# Minibinder substitutions against a DUF2202 domain-containing protein

The target is a DUF2202 domain-containing protein from Gammaproteobacteria, and the sequence used here may be a single domain of it. Its binding site is mostly helical, with some loop residues, and mixes hydrophobic side chains with acidic and other polar ones.

Target sequence: MVILSLIFFSASTQVYAEPKNTKGNNSERNTSIANELSQDEIDSLLFMREEEKMARDVYLTQYESWNDSVFDNIATSEQEHMDAIKPLLDTYNLPDPVIDEIGAFANSELEELYNKLVEDGEASA

The binder is a helical minibinder of 84 residues.

Starting sequence: MSELEESKERMLNQLSIVYNTADEKDQESIEEIMDAVEDNDFEEGLELIKEFKKRSSMTLSIPVSLQRIMHDNYPNYKIAEVLQ

Predicted structure:
Amino acid sequence: MVILSLIFFSASTQVYAEPKNTKGNNSERNTSIANELSQDEIDSLLFMREEEKMARDVYLTQYESWNDSVFDNIATSEQEHMDAIKPLLDTYNLPDPVIDEIGAFANSELEELYNKLVEDGEASA
Amino acid sequence: MSELEESKERMLNQLSIVYNTADEKDQESIEEIMDAVEDNDFEEGLELIKEFKKRSSMTLSIPVSLQRIMHDNYPNYKIAEVLQ
């Protein structure tokens, strides 16, 4: 119960109010040109690639500590999310920011978040 | 910009990128997912993504922060079970 909310714990105060109906449902969603990505699109892919790794690493670390299969199952799901981004990086010849070591990140904010979530998870024993 | 807006932007950016490499059938599905995400209709969005995963060889990632926001707003809708 508490264990399943490790990543979901600290931001439940976000606004999720009524669906924002700003439907100017026009062609602006075609901002991705087949041969080029905007900088915002690049930044999104790189961040998501590491954010999914961060989630996976948290649950793998908790699995080692608690040996509860729920952590391994969730970590497997996060691995699938990481894997979904990799082909996009390859297609657009973008460097993969992932460091192949649990708890290691190029983005220092994600490294800090990993350490905090692992510390919080150990205290929840 | 709120954490929700940042998370939506990342999801929509991924969807736009995947759209460019998708066939016409998958493009139609991706447009429906984009509409749901833009409207904060996350229950619909999750169902559309779940159906997309069953029919397409393409995979989608859902940003971790968006997964968390969805989980907080739909606690009885087991997000982790849907996303696996």

All structures here are computed models, and every statement about binding is a prediction drawn from the modelled interface, not a measurement. Each design is made from the best one so far, called the reference, and compared with it. The starting sequence is the first reference.

## Design 1: M11V

With M11V, the design is predicted to bind much more weakly. Met11, in the binder's first helix, has no lasting contact with the target, and the valine variant cannot be placed reliably. The contacts do not explain the loss, and the reference stays as it is.

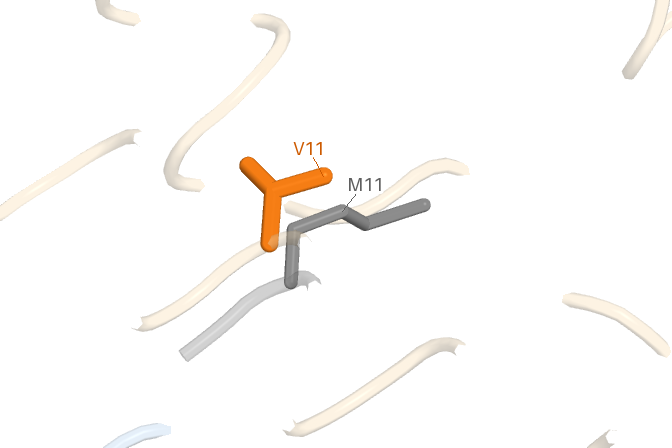
M11V laid onto the earlier pose, with the old side chain in gray and the new one in orange; target residues, blue in close-ups, are too distant to be drawn here. The close-ups each come from a single predicted structure, whose polar contacts are dashed; the discussion ignores those that don't recur across predictions.

## Design 2: I17Y

I17Y comes out far behind in the prediction. In the reference, Ile17 of binder helix 1 nestles among the target's Leu37, Glu41, Leu45, Leu88 and Tyr92. The variant has no dependable binding position. A long aromatic side chain ending in a hydroxyl may not fit this largely hydrophobic pocket, and Ile17 is retained.

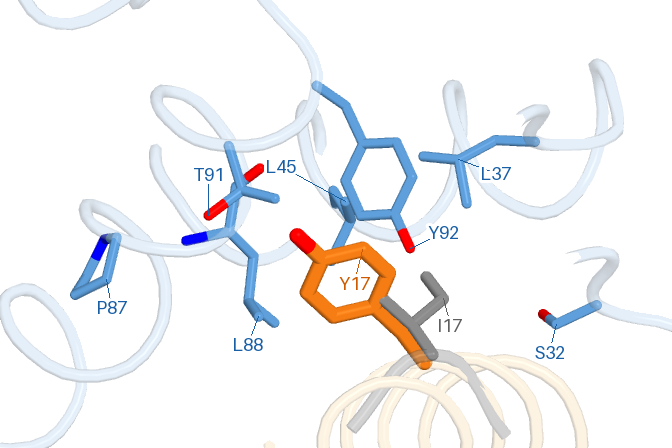
I17Y laid onto the earlier pose, with target residues including Leu37, Leu45, Leu88 and Tyr92.

## Design 3: I62H + V64N

The pair I62H + V64N is predicted to bind far more weakly and is not kept. The binder's loop residue Ile62 only grazes target Glu52 and His81. Val64, in binder helix 4, lies against target Glu51, Glu52 and Ala55, and its backbone hydrogen-bonds to Glu51.

No convincing complex emerges for the variant. Putting a polar amide where valine packs could be costly, but its effect cannot be separated from that of the histidine.

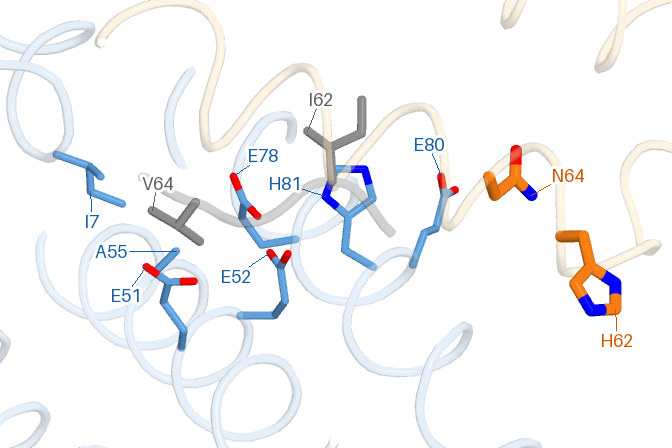
I62H + V64N laid onto the earlier pose, near target Glu51, Glu52, Ala55 and His81.

## Design 4: E9Q + P63V + I69Q

The prediction puts E9Q + P63V + I69Q far behind, leaving the reference unchanged. Binder Glu9, in helix 1, sits near the similarly charged target Asp40. The binder's loop residue Pro63 rests on target Met48, while its Ile69, in helix 4, makes no consistent contact.

The variant's placement is uncertain. Any relief from removing Glu9's charge is apparently outweighed, perhaps because proline shapes the loop or Ile69 supports the binder's fold.

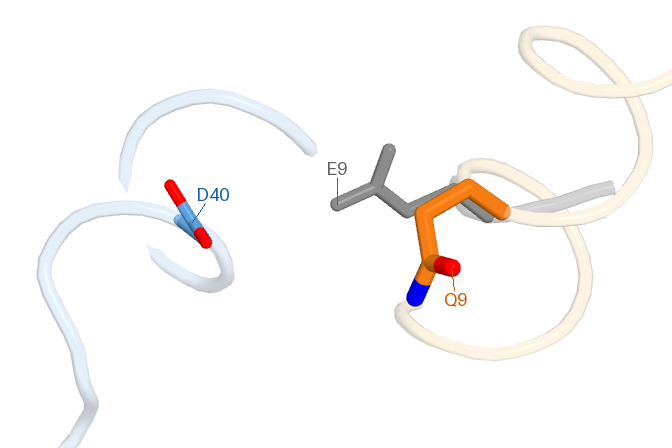
E9Q laid onto the earlier pose, beside target Asp40.

## Design 5: S61L

S61L is predicted to bind more tightly and becomes the reference. In the binder loop before helix 4, Ser61 hydrogen-bonds to target Glu52 and the backbone of His81, and touches His81 and Ile85. Leucine gives up the hydrogen bonds but still lies against His81 and Ile85, which suggests that those bonds are dispensable.

The binder also shifts. Its Ser16 gains a hydrogen bond to target Glu41, its Ile17 leaves target Leu88 and Tyr92, and its Val18 leaves Leu88. The gain may owe as much to this rearrangement as to leucine's own packing.

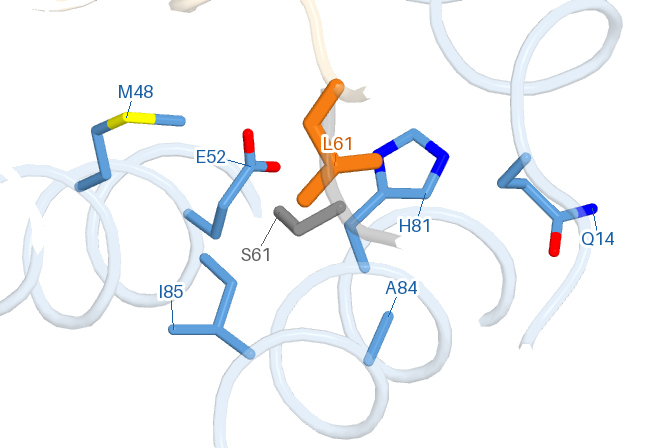
S61L with target residues including Glu52, His81, Ala84 and Ile85.

## Design 6: T59Y

T59Y falls far behind the new reference in the prediction and is dropped. The binder's loop residue Thr59 makes only glancing contact with target Ala84, and with tyrosine there is no trustworthy bound arrangement. The ring may crowd the target or distort the loop, though so light a contact says little about the cause.

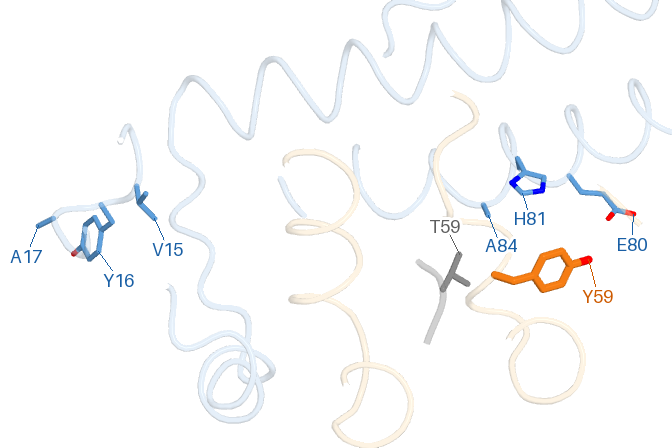
T59Y with target residues including Glu80, His81 and Ala84.

## Design 7: S65N + Y77S + L83W

S65N + Y77S + L83W comes out about level in the prediction. In binder helix 4, Asn65 preserves serine's backbone and side-chain hydrogen bonds to target Glu51 and adds some packing there, so either small polar residue seems to serve. Binder loop position 77 loses a faint contact with target Ser5, while Trp83 in helix 5 brushes target Ala11 and Ser12, where leucine had no regular partner.

As the pose adjusts, binder Val64 meets target Ala55 and binder Gln84 meets target Thr13. These extra contacts bring no net predicted benefit, and the substitutions are not carried forward.

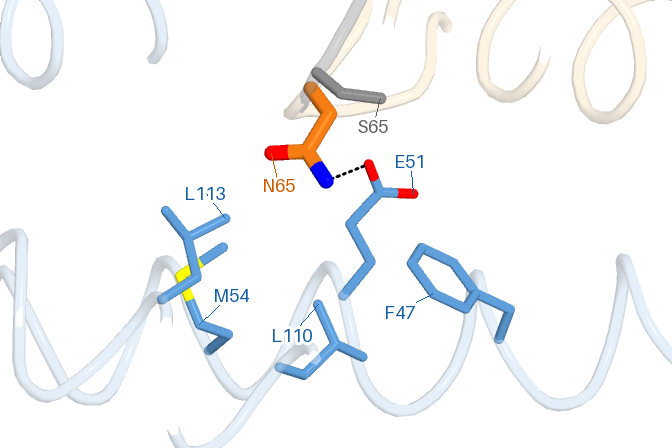
S65N with target Phe47, Glu51, Met54, Leu110 and Leu113.

## Design 8: T21W + L61Y + V64R

With T21W + L61Y + V64R, the binder is predicted to bind much more weakly. In the reference, Thr21 of binder helix 1 skims target Tyr92, binder Leu61 leans on target His81 and Ile85, and binder Val64 sits against target Glu51.

Arginine might seem suited to the nearby glutamates, but the variant finds no well-defined position. Every substitution adds bulk, so crowding is plausible, although none can be singled out. The reference stands.

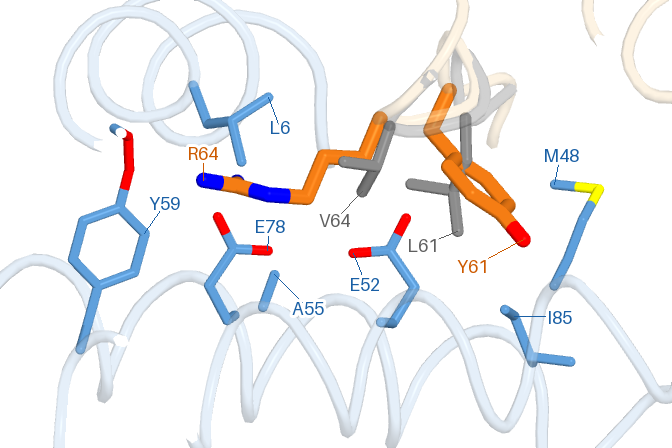
L61Y + V64R laid onto the earlier pose, with target residues including Met48, Glu52, Ala55, Glu78 and Ile85.

## Design 9: E6R + M11V + Q14Y

E6R + M11V + Q14Y comes out ahead in the prediction, and all three helix 1 substitutions enter the reference. Arg6 turns a close approach of like charges into a salt bridge with target Glu109. Tyr14 keeps glutamine's contact with target Met48 and also reaches Leu88, plausibly because a ring covers this hydrophobic surface more fully.

In the shifted pose, binder Arg10 forms a salt bridge with target Glu51, and binder Ile17 regains target Leu88. On the other hand, binder Glu3 approaches the acidic target Glu109, and binder Ser16 loses its bond to target Glu41.

No substitution can take the credit alone. Val11 makes no persistent target contact, and the contacts do not reveal why it is tolerated here after faring so poorly in design 1.

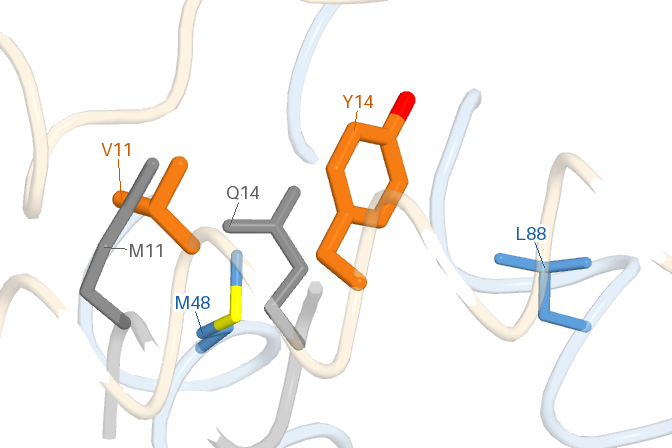
M11V + Q14Y with target Met48 and Leu88.

## Design 10: N13G

N13G leaves predicted binding essentially unchanged. Asn13, in binder helix 1, hydrogen-bonds to the target's Asp40 backbone and Ser44, and lies against Glu41 and Ser44. Glycine retains only slight contact with the latter pair.

The binder resettles, which may compensate. Its Ser16 now touches and hydrogen-bonds to target Glu41, while its Arg10 leaves target Met48 and switches its salt bridge from Glu51 to Glu109. The reference keeps Asn13.

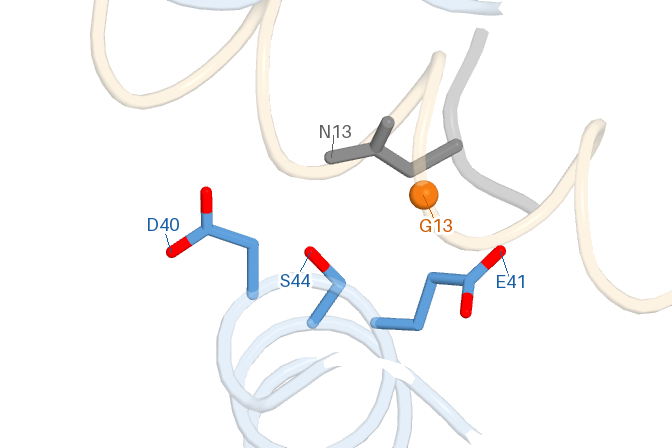
N13G with target Asp40, Glu41 and Ser44.

## Design 11: H71L

H71L is predicted to bind about as tightly as the reference. His71, in binder helix 4, rests against target Phe8 and hydrogen-bonds to its backbone. With a shift in pose, leucine keeps the packing without the bond, suggesting that a nonpolar contact is enough here. The substitution is not adopted.

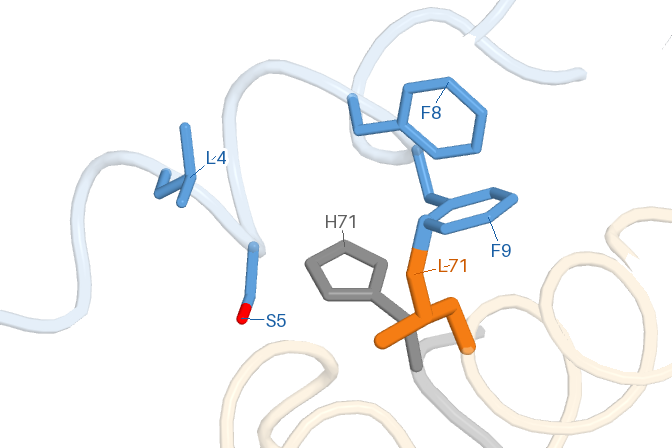
H71L with target Leu4, Ser5, Phe8 and Phe9.

## Design 12: R10M + I17Y + E38D

R10M + I17Y + E38D lands far behind in the prediction and is set aside. In the reference, binder Arg10 runs along target Ser44, Phe47 and Met48 and pairs with Glu51, while binder Ile17 fills its leucine-rich pocket. Glu38, in binder helix 2, has no regular target partner.

The variant cannot be positioned with confidence. I17Y was very damaging alone in design 2 and could be sufficient here, though losing arginine's charge may contribute.

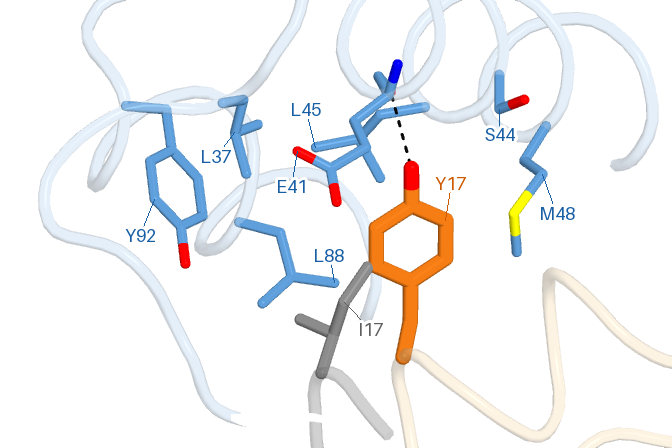
I17Y with target residues including Leu37, Glu41, Leu45, Leu88 and Tyr92.

## Design 13: I17K

The I17K design is predicted to bind more weakly. Binder Lys17 still touches target Leu37 and Tyr92 and makes a salt bridge with Glu41, but it lacks isoleucine's contacts with Leu45 and Leu88. As the pose shifts, binder Arg10 leaves target Met48, binder Glu9 moves away from target Asp40, and binder Asn13 bonds to the backbone of target Glu41 instead of Asp40.

The new charge pair apparently does not repay the lost hydrophobic packing, and Ile17 stays.

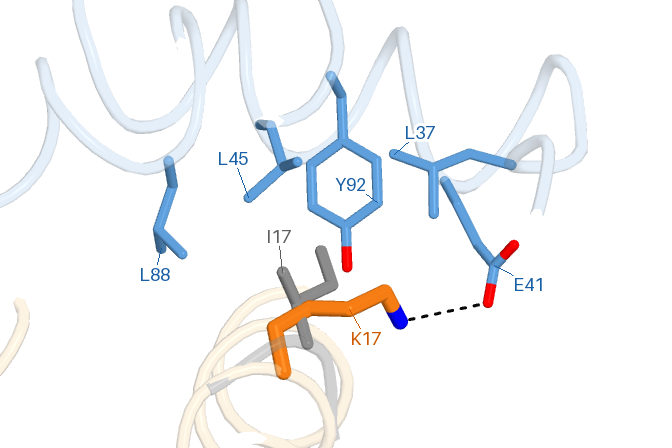
I17K with target Leu37, Glu41, Leu45, Leu88 and Tyr92.

## Design 14: R68Y

In the prediction, R68Y comes out behind. Arg68, in binder helix 4, lies against target Phe8 and forms a salt bridge with Glu51. Tyrosine holds neither contact, and the binder adopts a different pose. A long, positively charged side chain probably helps locate this helix beside the glutamate in a way that a neutral ring cannot. Arg68 is retained.

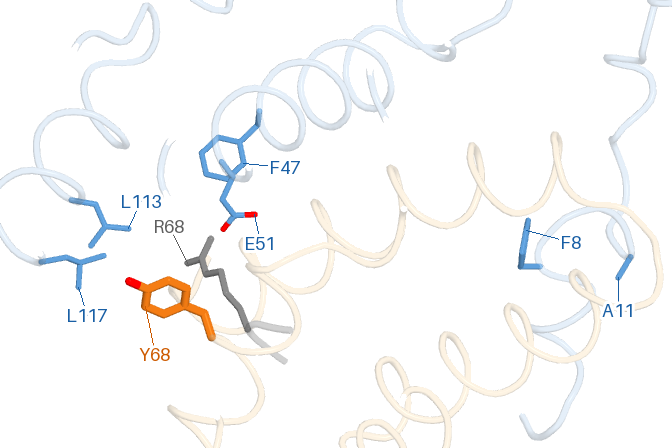
R68Y with target residues including Phe8, Phe47 and Glu51.

## Design 15: R6E + I17V + R68F

R6E + I17V + R68F is predicted to bind far more weakly, so the reference holds. Returning binder position 6 to glutamate removes the salt bridge with target Glu109. Binder Val17 keeps most of its pocket but no longer reaches target Tyr92. Binder Phe68 loses target Phe8 and Glu51 and merely grazes Ile3.

The shift takes binder Glu3 away from target Glu109, but also breaks the bridge between binder Arg10 and target Glu51. Lost charge pairing is a likely contributor, although the individual effects are not isolated.

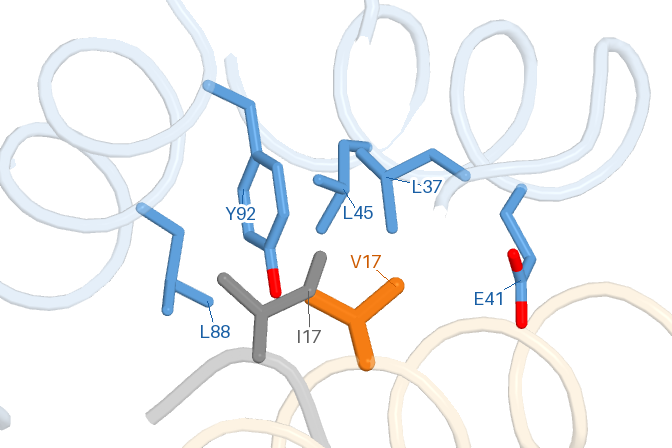
I17V with target Leu37, Glu41, Leu45, Leu88 and Tyr92.

## Design 16: R10M + Q67F + H71N

The combination R10M + Q67F + H71N comes out far behind in the prediction and is not kept. Binder Met10 preserves the packing along target Ser44, Phe47 and Met48, but cannot form arginine's salt bridge with Glu51. In binder helix 4, Phe67 loses glutamine's light contacts with target Phe8, Glu78 and His81, and Asn71 loses histidine's hold on Phe8.

In the altered pose, binder Arg6 meets target Phe47, while binder Arg68 leaves target Phe8. Both the missing charge and the loosened helix 4 contacts may matter.

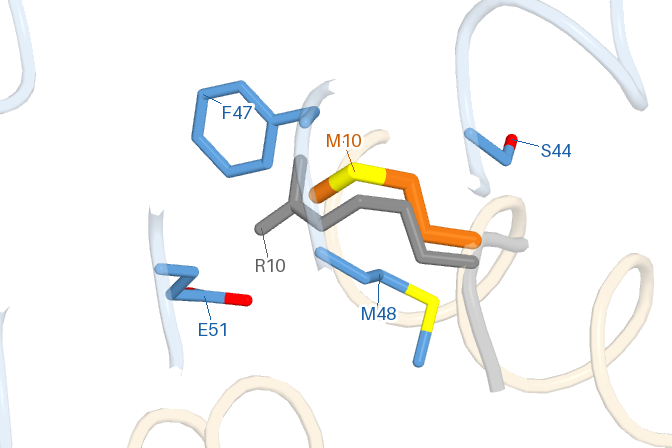
R10M with target Ser44, Phe47, Met48 and Glu51.

## Design 17: L61G + H71V

L61G + H71V is predicted to bind more tightly and becomes the reference. Binder Gly61 gives up leucine's packing against target His81, Ala84 and Ile85, leaving only a light touch on His81. Binder Val71 rests against target Phe9, replacing histidine's packing and hydrogen bond at Phe8.

The binder moves, and its Gln67 gains a hydrogen bond to target Glu78. Its Leu83 and Gln84 settle against target Ile74 and Val70, respectively, while its Arg68 leaves target Phe8. A more flexible loop, the smaller nonpolar residue at 71, or both may allow this new seating.

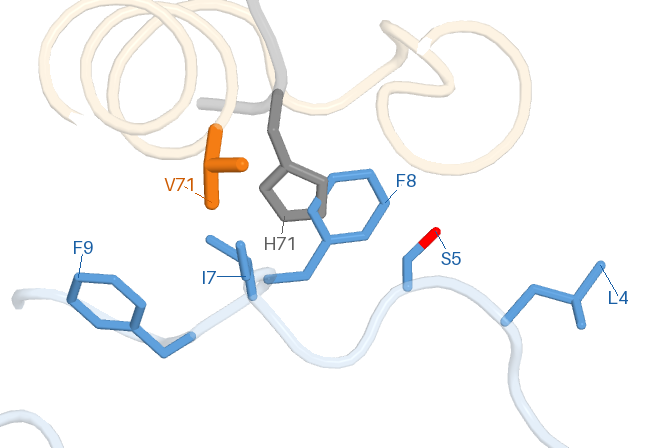
H71V with target Leu4, Ser5, Ile7, Phe8 and Phe9.

## The resulting binder

Design 17 is the best overall and is predicted to bind much more tightly than the start, with a confidently modelled interface. It differs from the start by E6R + M11V + Q14Y + S61G + H71V.

Final sequence: MSELERSKERVLNYLSIVYNTADEKDQESIEEIMDAVEDNDFEEGLELIKEFKKRSSMTLGIPVSLQRIMVDNYPNYKIAEVLQ

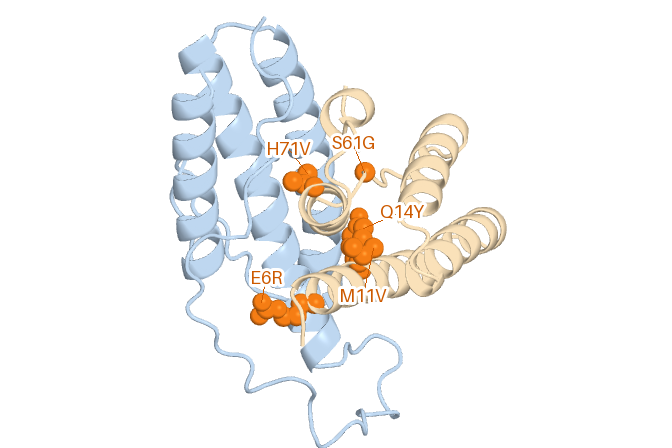
The whole final complex, with the target in pale blue, the binder in pale orange and the side chains that differ from the start as orange spheres.

## What this target wants from a binder

On binder helix 1, the predictions favor a medium-sized aliphatic side chain at 17, with isoleucine spanning the pocket lined by target Leu37, Leu45, Leu88 and Tyr92. Nearby, binder Tyr14 covers target Met48, Ile85 and Leu88, though its benefit is seen only in combination.

They also favor positive charge facing target Glu51, which pairs with binder Arg10 and Arg68 and accepts hydrogen bonds from a small polar residue, serine or asparagine, at binder position 65. The case for binder Arg6 is less certain, since its bridge to target Glu109 is not among the final contacts.

Around the loop and helix 4, the favored designs keep compact binder residues: Thr59 on target Ala84, Pro63 on target Met48, and Val64 on target Glu51, Glu52 and Ala55. Binder position 61 does not appear to need side-chain hydrogen bonds, and does best as glycine together with valine at 71. The final model also pairs binder Lys53 with target Glu80, a contact that no substitution tests.

The predictions disfavor tyrosine or lysine at binder position 17, aromatic replacements for Arg68, tyrosine at 59, and M11V on its own in the starting sequence. Combinations that replace Arg10, Pro63 or Val64 also fare poorly. Overall, they favor keeping the hydrophobic pocket filled and placing arginines by the acidic residues outside it.